# Varying a minibinder against a Streptomyces colicin D immunity domain protein

The target was a colicin D immunity protein domain-containing protein from Streptomyces.

Target sequence: MAAYDNGRINLEDLAARILVYVEEATSGRGELYETVRDLTDELERHHDLRTSPWNSPEDVGPEDERELREVLDHVRALIEDRSTG

Starting binder sequence: QSERKTKLILENLAVLLAAYEVDPDSYDEAFRVFDRGVAEVVATDDPEVLSRQEELTRALGALIAERARRRQ

Predicted complex (target, then binder):
């Protein structure tokens, strides 16, 4: 939330890092990898919503913020489950 | 050993995600540390390298967690 609000770290960069790390951990295969790939696609969609020249700041509403939080929480939960197992 | 590497890489990512929620400087710091560390973890057969990376991850994770608490 805070980092992307400052415009310093965009969601496209975060999505790429998430995918690279999970790809290394899973050798680019399996259910975890495919789930995370789908989630990083959602992060890129949120990036596009916030950065598209066809959109205005009002196009990002409370529901979009909630969805982004849910995606990030989902990624975190998947990662924590595998890292503590 | 492969499972140990997997857990370490995912733990690095967890710390990176936590840093993302704190501020951009914390994210940049964690990214620099872990980008280099993940490459070394992937390439290594040396359990001492893995042990050092695990300790680094724990220390940075603790630092990020403390920063998160202070910002509340």
């Amino acid at each position: 939330m805070a980092a992307y609000d400052n415009g310093r770290i965009n969601l496209e960069d975060l999505a790429a890092r998430i995918l690279v790390y999970v790809e290394e951990a899973t050798s680019g295969r399996g259910e975890l990898y495919e789930t995370v790939r789908d989630l990083t696609d959602e992060l890129e969609r949120h990036h596009d919503l916030r950065t598209s020249p066809w959109n205005s700041p009002e196009d990002v509403g409370p529901e979009d913020e909630r969805e982004l939080r849910e995606v990030l929480d989902h990624v975190r939960a998947l990662i924590e489950d595998r890292s503590t197992g | 050993q492969s499972e140990r590497k997997t857990k370490l890489i995912l733990e690095n990512l967890a710390v990176l995600l936590a840093a993302y929620e704190v501020d951009p400087d914390s994210y940049d710091e964690a990214f620099r540390v872990f980008d280099r560390g993940v490459a070394e973890v992937v390439a290594t057969d040396d359990p001492e390298v893995l042990s050092r990376q695990e300790e680094l991850t724990r220390a940075l994770g603790a630092l990020i967690a403390e920063r998160a608490r202070r910002r509340q």

None of these binders was made or assayed; all structures and binding effects are computed predictions.

## Step 1. L13I/L17V

The starting binder was the first template, meaning the best design so far. In its first helix, L13 packed against target I18, Y21 and I79, and L17 against target L14, I18 and R76. Predicted binding for L13I/L17V versus the template was equivalent, and neither replacement was kept. Binder I13 added target V22, while V17 exchanged target L14 for L72, so the hydrophobic packing seemed rearranged rather than improved.

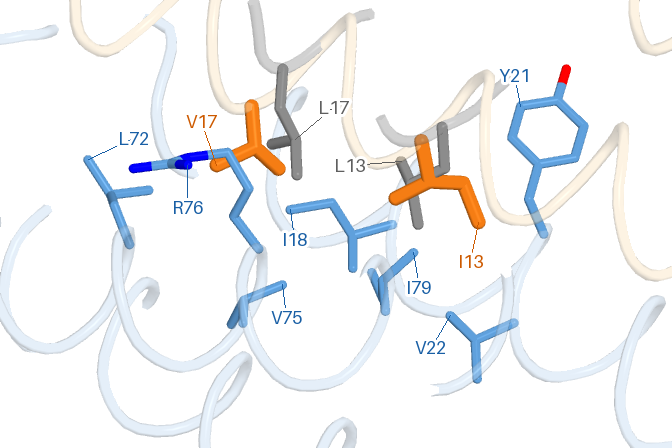
L13I/L17V near target I18, Y21, V22, L72, R76 and I79, with old side chains gray, new ones orange and target residues blue. Throughout, dashed lines are the polar contacts of just the one model drawn; the discussion ignores those that don't recur across predictions.

## Step 2. L13I/D28S

L13I was next paired with a replacement of binder D28, a second-helix residue with no lasting target contact. As a result of L13I/D28S, predicted affinity was lost, and the template stayed. Binder I13 met the same target residues as the leucine had, I18, Y21 and I79, and S28 remained unengaged. These contacts did not explain the decline.

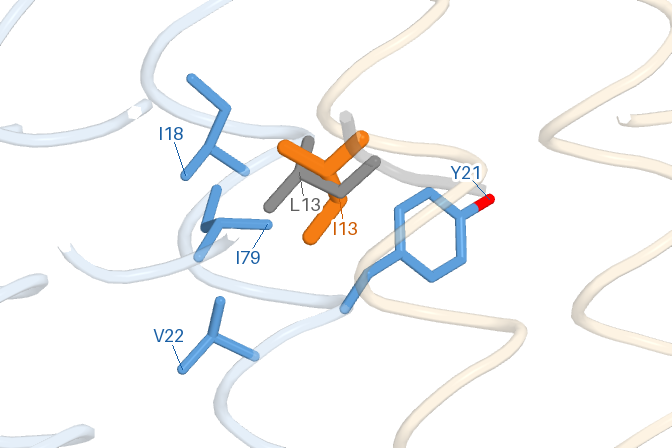
L13I with target I18, Y21, V22 and I79.

## Step 3. A14L

Binder A14, in the first helix, only grazed target I79. The binder carrying A14L outperformed the template in predicted binding and took its place. The leucine lay against target R76, I79 and E80, and binder E3 gained a salt bridge to target R82. The longer side chain probably covered surface beyond the reach of alanine, including the nonpolar stems of the two charged residues.

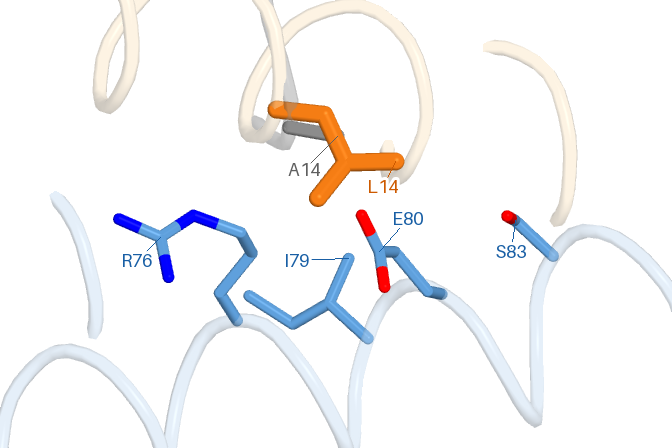
A14L with target R76, I79, E80 and S83.

## Step 4. T6V/E11S

In the first helix, binder T6 rested on target A25 and hydrogen-bonded to its backbone, while E11 brushed target S83. Evaluating T6V/E11S suggested essentially unchanged computed binding, and the pair was not retained. The binder shifted, placing V6, whose side chain cannot hydrogen-bond, against target V22 and L32. New contacts near the binder's N-terminus may have offset the losses, which included the salt bridge to target R82.

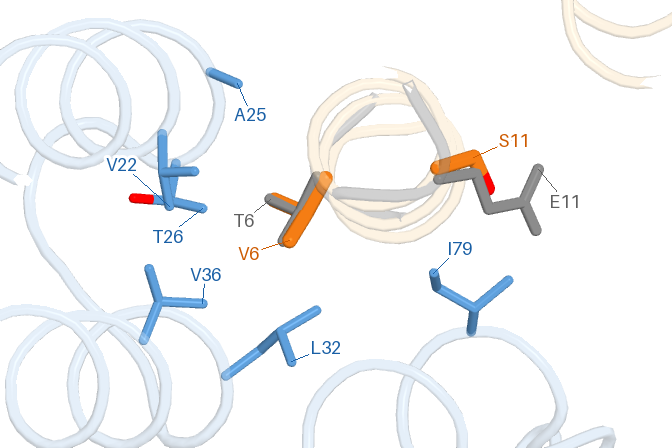
T6V/E11S with target V22, A25, L32 and I79, the old binder superimposed on the new pose.

## Step 5. E3R

Binder E3, early in the first helix, formed the salt bridge with target R82. Predicted affinity after E3R stood below that of the template, so the glutamate stayed. The arginine found no stable partner, and binder K7 lost contact with target S83. Reversing the charge probably turned an attraction to target R82 into a repulsion.

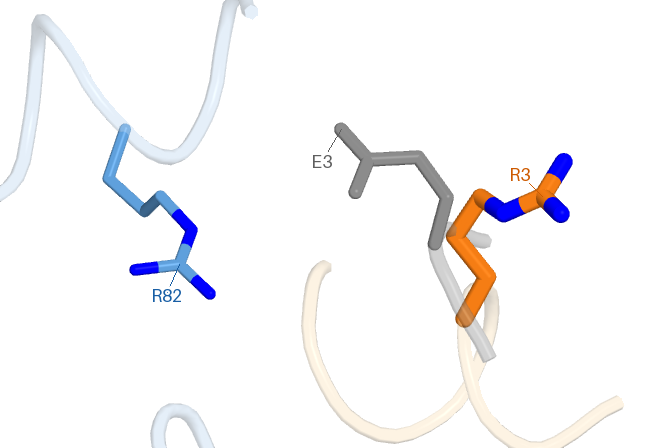
E3R with target R82.

## Step 6. E11S

Binder E11, with its marginal contact to target S83, was now replaced alone. Predicted binding for E11S versus the template was far weaker, and the variant was dropped. It could not be placed reliably on the target. So slight a contact did not explain the loss; serine's lower helix propensity may have contributed, although the same replacement had been tolerated alongside T6V.

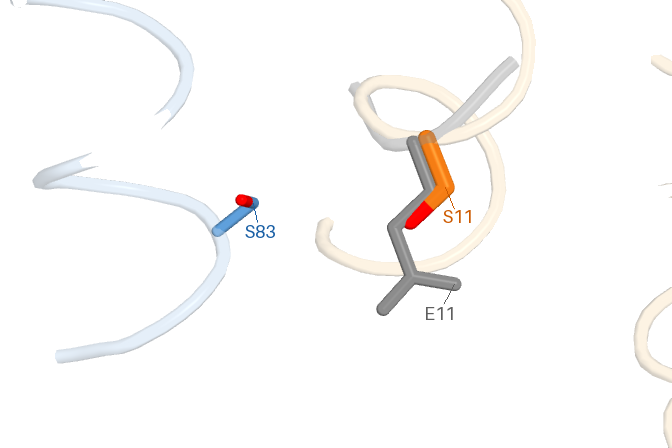
E11S with target S83, the variant superimposed on the template's pose.

## Step 7. L17D

Binder L17 sat among target L14, I18 and R76. As a result of L17D, much predicted affinity was lost, and the leucine was retained. No dependable binding geometry emerged. Although aspartate might in principle pair with target R76, the cost of pressing a charge against this largely nonpolar patch probably dominated.

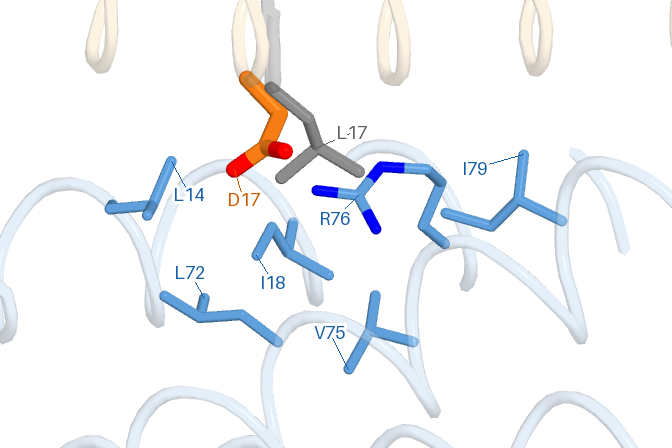
L17D with target L14, I18, L72, V75, R76 and I79, superimposed on the template's pose.

## Step 8. Q1P/F34G

Binder Q1, at the N-terminus, had no persistent contact, while F34 in the second helix lay against target Y21. The binder carrying Q1P/F34G far outperformed the template in modelled binding and succeeded it. Binder P1 packed against target A25, G34 scarcely reached target Y21, and I9 gained contact with target E24, while some other first-helix contacts lapsed. Proline may have supplied a compact nonpolar contact, or removing the phenyl ring may have eased crowding around target Y21. Neither replacement was tried alone, so the credit could not be divided.

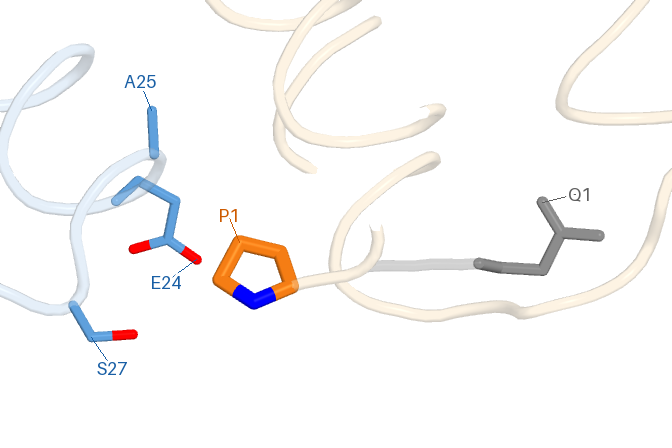
Q1P with target E24, A25 and S27, the old binder superimposed on the new pose.

## Step 9. D35F/R71Q

Binder D35, in the second helix, formed a salt bridge with target R17 and a backbone hydrogen bond to target Y21. Binder R71, in the third helix, had no regular partner on the target. Evaluating D35F/R71Q suggested better computed binding, and this variant became the template.

Binder F35 gave up the salt bridge, kept the backbone bond and packed against target V20. Binder N12 and L16 now met target Y21, with L16 leaving target L14 and R17, and binder Y27 settled against target R17. Added nonpolar burial and this repacking plausibly outweighed the lost ion pair, though a contribution from R71Q could not be excluded.

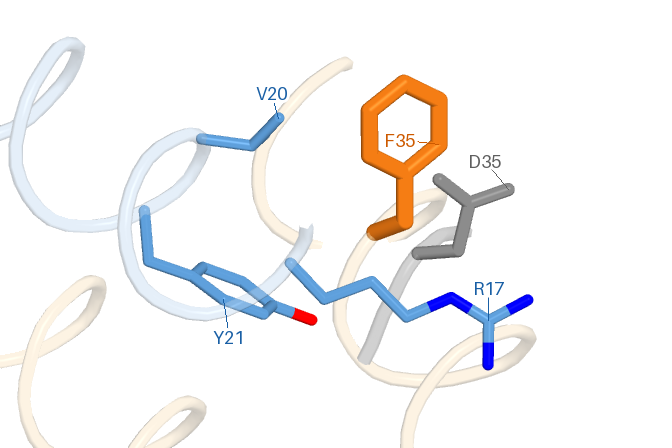
D35F with target R17, V20 and Y21.

## Step 10. Y20S/V42A

Binder Y20, in the first helix, touched target R8 and L14, and V42, in the second, touched target E24. Predicted affinity after Y20S/V42A stood about level with that of the template, which was kept. Both smaller side chains made only glancing contacts, S20 with target A3, Y4 and I9, and A42 with target E24. The original packing apparently contributed little on balance.

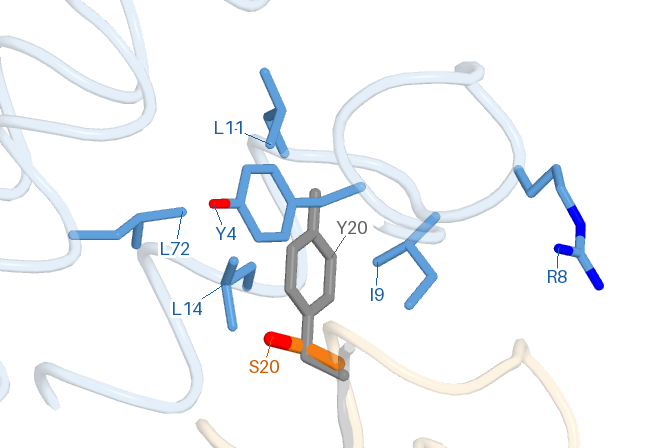
Y20S with target Y4, R8, I9 and L14.

## Step 11. N12F/G34M

Binder N12 packed against target Y21 from the first helix, and G34 just reached it from the second. Predicted binding for N12F/G34M versus the template was far weaker, and both replacements were discarded. The variant had no well-defined placement. Two bulky side chains converging on one tyrosine may have overfilled the site, though either alone could have been responsible.

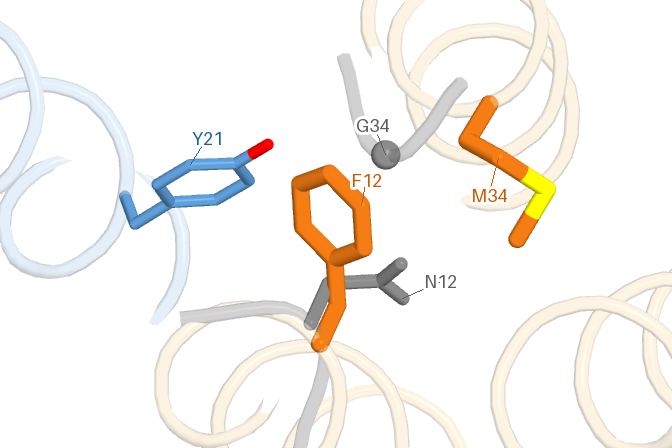
N12F/G34M with target Y21, superimposed on the template's pose.

## Step 12. L14I/L17F

Binder L14 contacted target I79 and E80, and binder L17 contacted target I18 and R76. As a result of L14I/L17F, predicted affinity was lost, so both leucines stayed. The new residues kept those partners, F17 added target V75, and binder E21 gained a salt bridge to target R76. The added contacts did not account for the decline. A branched isoleucine or a rigid ring may simply have fitted less comfortably than leucine.

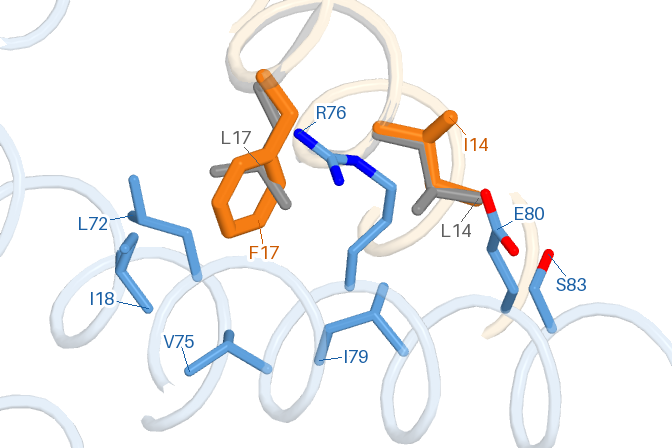
L14I/L17F with target I18, V75, R76, I79 and E80.

## Step 13. L17T

Binder L17, lying against target I18 and R76, was next changed alone. The binder carrying L17T underperformed the template in predicted binding and was set aside. Threonine hydrogen-bonded to target R76 and packed against it but no longer reached target I18, and the salt bridge to target R82 disappeared. The new polar bond apparently did not repay the lost hydrophobic packing, in keeping with the result for aspartate.

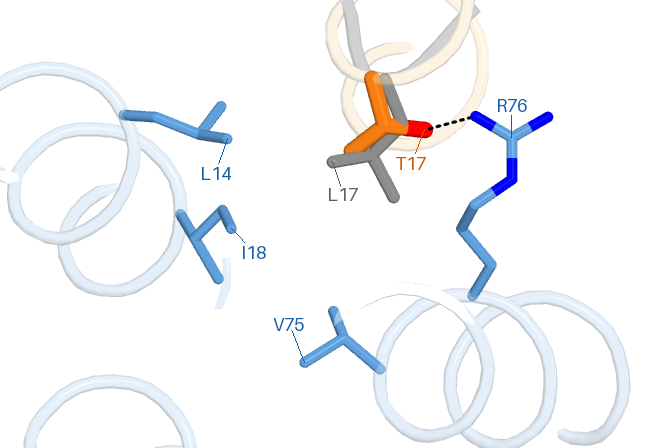
L17T with target L14, I18, V75 and R76.

## Step 14. Y27F

Binder Y27, in the second helix, packed against target L14 and R17 and hydrogen-bonded to target D13 and the backbone of target L14. Evaluating Y27F suggested far poorer computed binding, and the tyrosine was kept. Phenylalanine preserved the packing but made neither hydrogen bond, and binder F35 lost target V20. Since the two residues differ only by a hydroxyl, that group probably anchored this part of the helix.

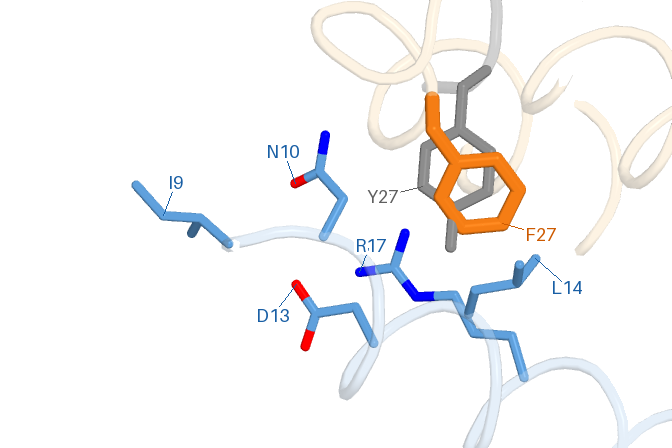
Y27F with target D13, L14 and R17.

## Step 15. T6A/F31A

By now binder T6 only skimmed target A25 and R82, whereas F31, in the second helix, packed against target R17 and Y21. Predicted affinity after T6A/F31A stood far below that of the template, which remained in place. No reliable complex was obtained. Loss of the aromatic packing seemed the likelier cause, but the two replacements were not separated.

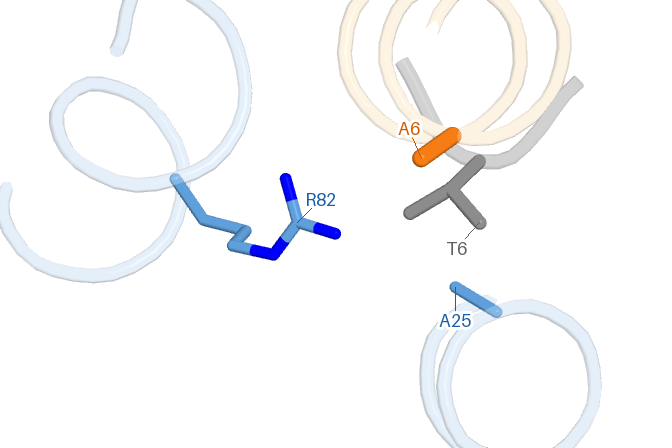
T6A with target A25 and R82, superimposed on the template's pose.

## Step 16. K7N/Y27M

Binder K7, in the first helix, rested on target S83, and Y27 engaged target D13, L14 and R17. Predicted binding for K7N/Y27M versus the template was far weaker, and the pair was rejected. Binder N7 hardly reached target S83, M27 held no consistent contact, and the salt bridge to target R82 was lost. Methionine offers neither ring nor hydroxyl, which could explain the result, although K7N may have added to it.

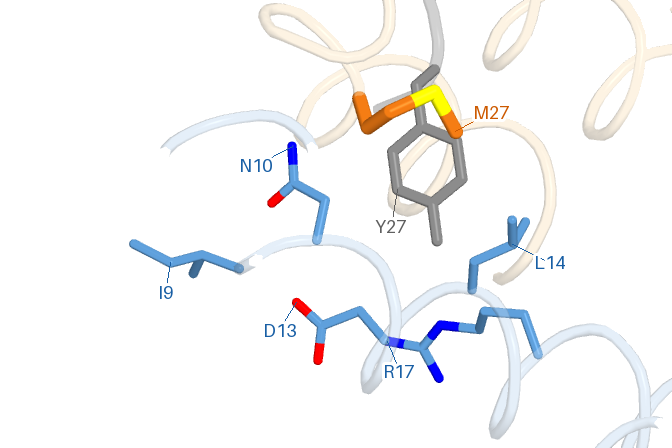
Y27M with target I9, D13, L14 and R17.

## Step 17. Y27N

Binder Y27, with its hydrogen bonds to target D13 and L14, was replaced by a smaller polar residue. As a result of Y27N, much predicted affinity was lost, and the template was unchanged. The variant could not be positioned with confidence. Asparagine can form hydrogen bonds, but it was probably too short to reach the same partners or to replace the ring's packing.

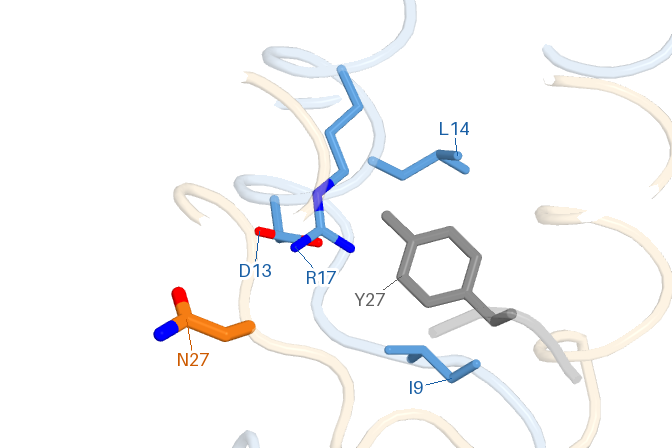
Y27N with target D13, L14 and R17, superimposed on the template's pose.

## What the target wants from a binder

The best design was the template from step 9, carrying Q1P/A14L/F34G/D35F/R71Q. It was predicted to bind far better than the starting binder, with a confidently modelled interface.

Final binder sequence: PSERKTKLILENLLVLLAAYEVDPDSYDEAFRVGFRGVAEVVATDDPEVLSRQEELTRALGALIAERARRQQ

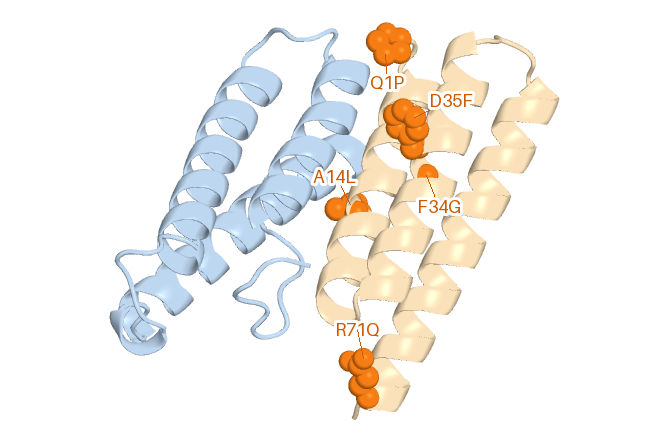
The final complex, with the target pale blue, the binder pale orange and side chains that differ from the start as orange spheres.

The predictions favored a row of aliphatic side chains on the binder's first helix, with leucines at 13, 14 and 17 covering target I18, R76 and I79. Leucine was preferred to alanine at 14 and to threonine or aspartate at 17. Glutamate was favored at binder position 3, opposite target R82, and less explicably at 11.

On the second helix, the predictions most clearly favored tyrosine at 27, with its ring on target L14 and R17 and its hydroxyl bonded to target D13 and the neighboring backbone. Paired replacements also supported phenylalanines at binder positions 31 and 35 around target R17, V20 and Y21, and glycine at 34 together with an N-terminal proline. Binder positions 20 and 42 tolerated smaller residues. The predictions argued against a polar or charged residue at 17, a positive charge at 3, added bulk at 12 and 34 together, and loss of the tyrosine hydroxyl at 27.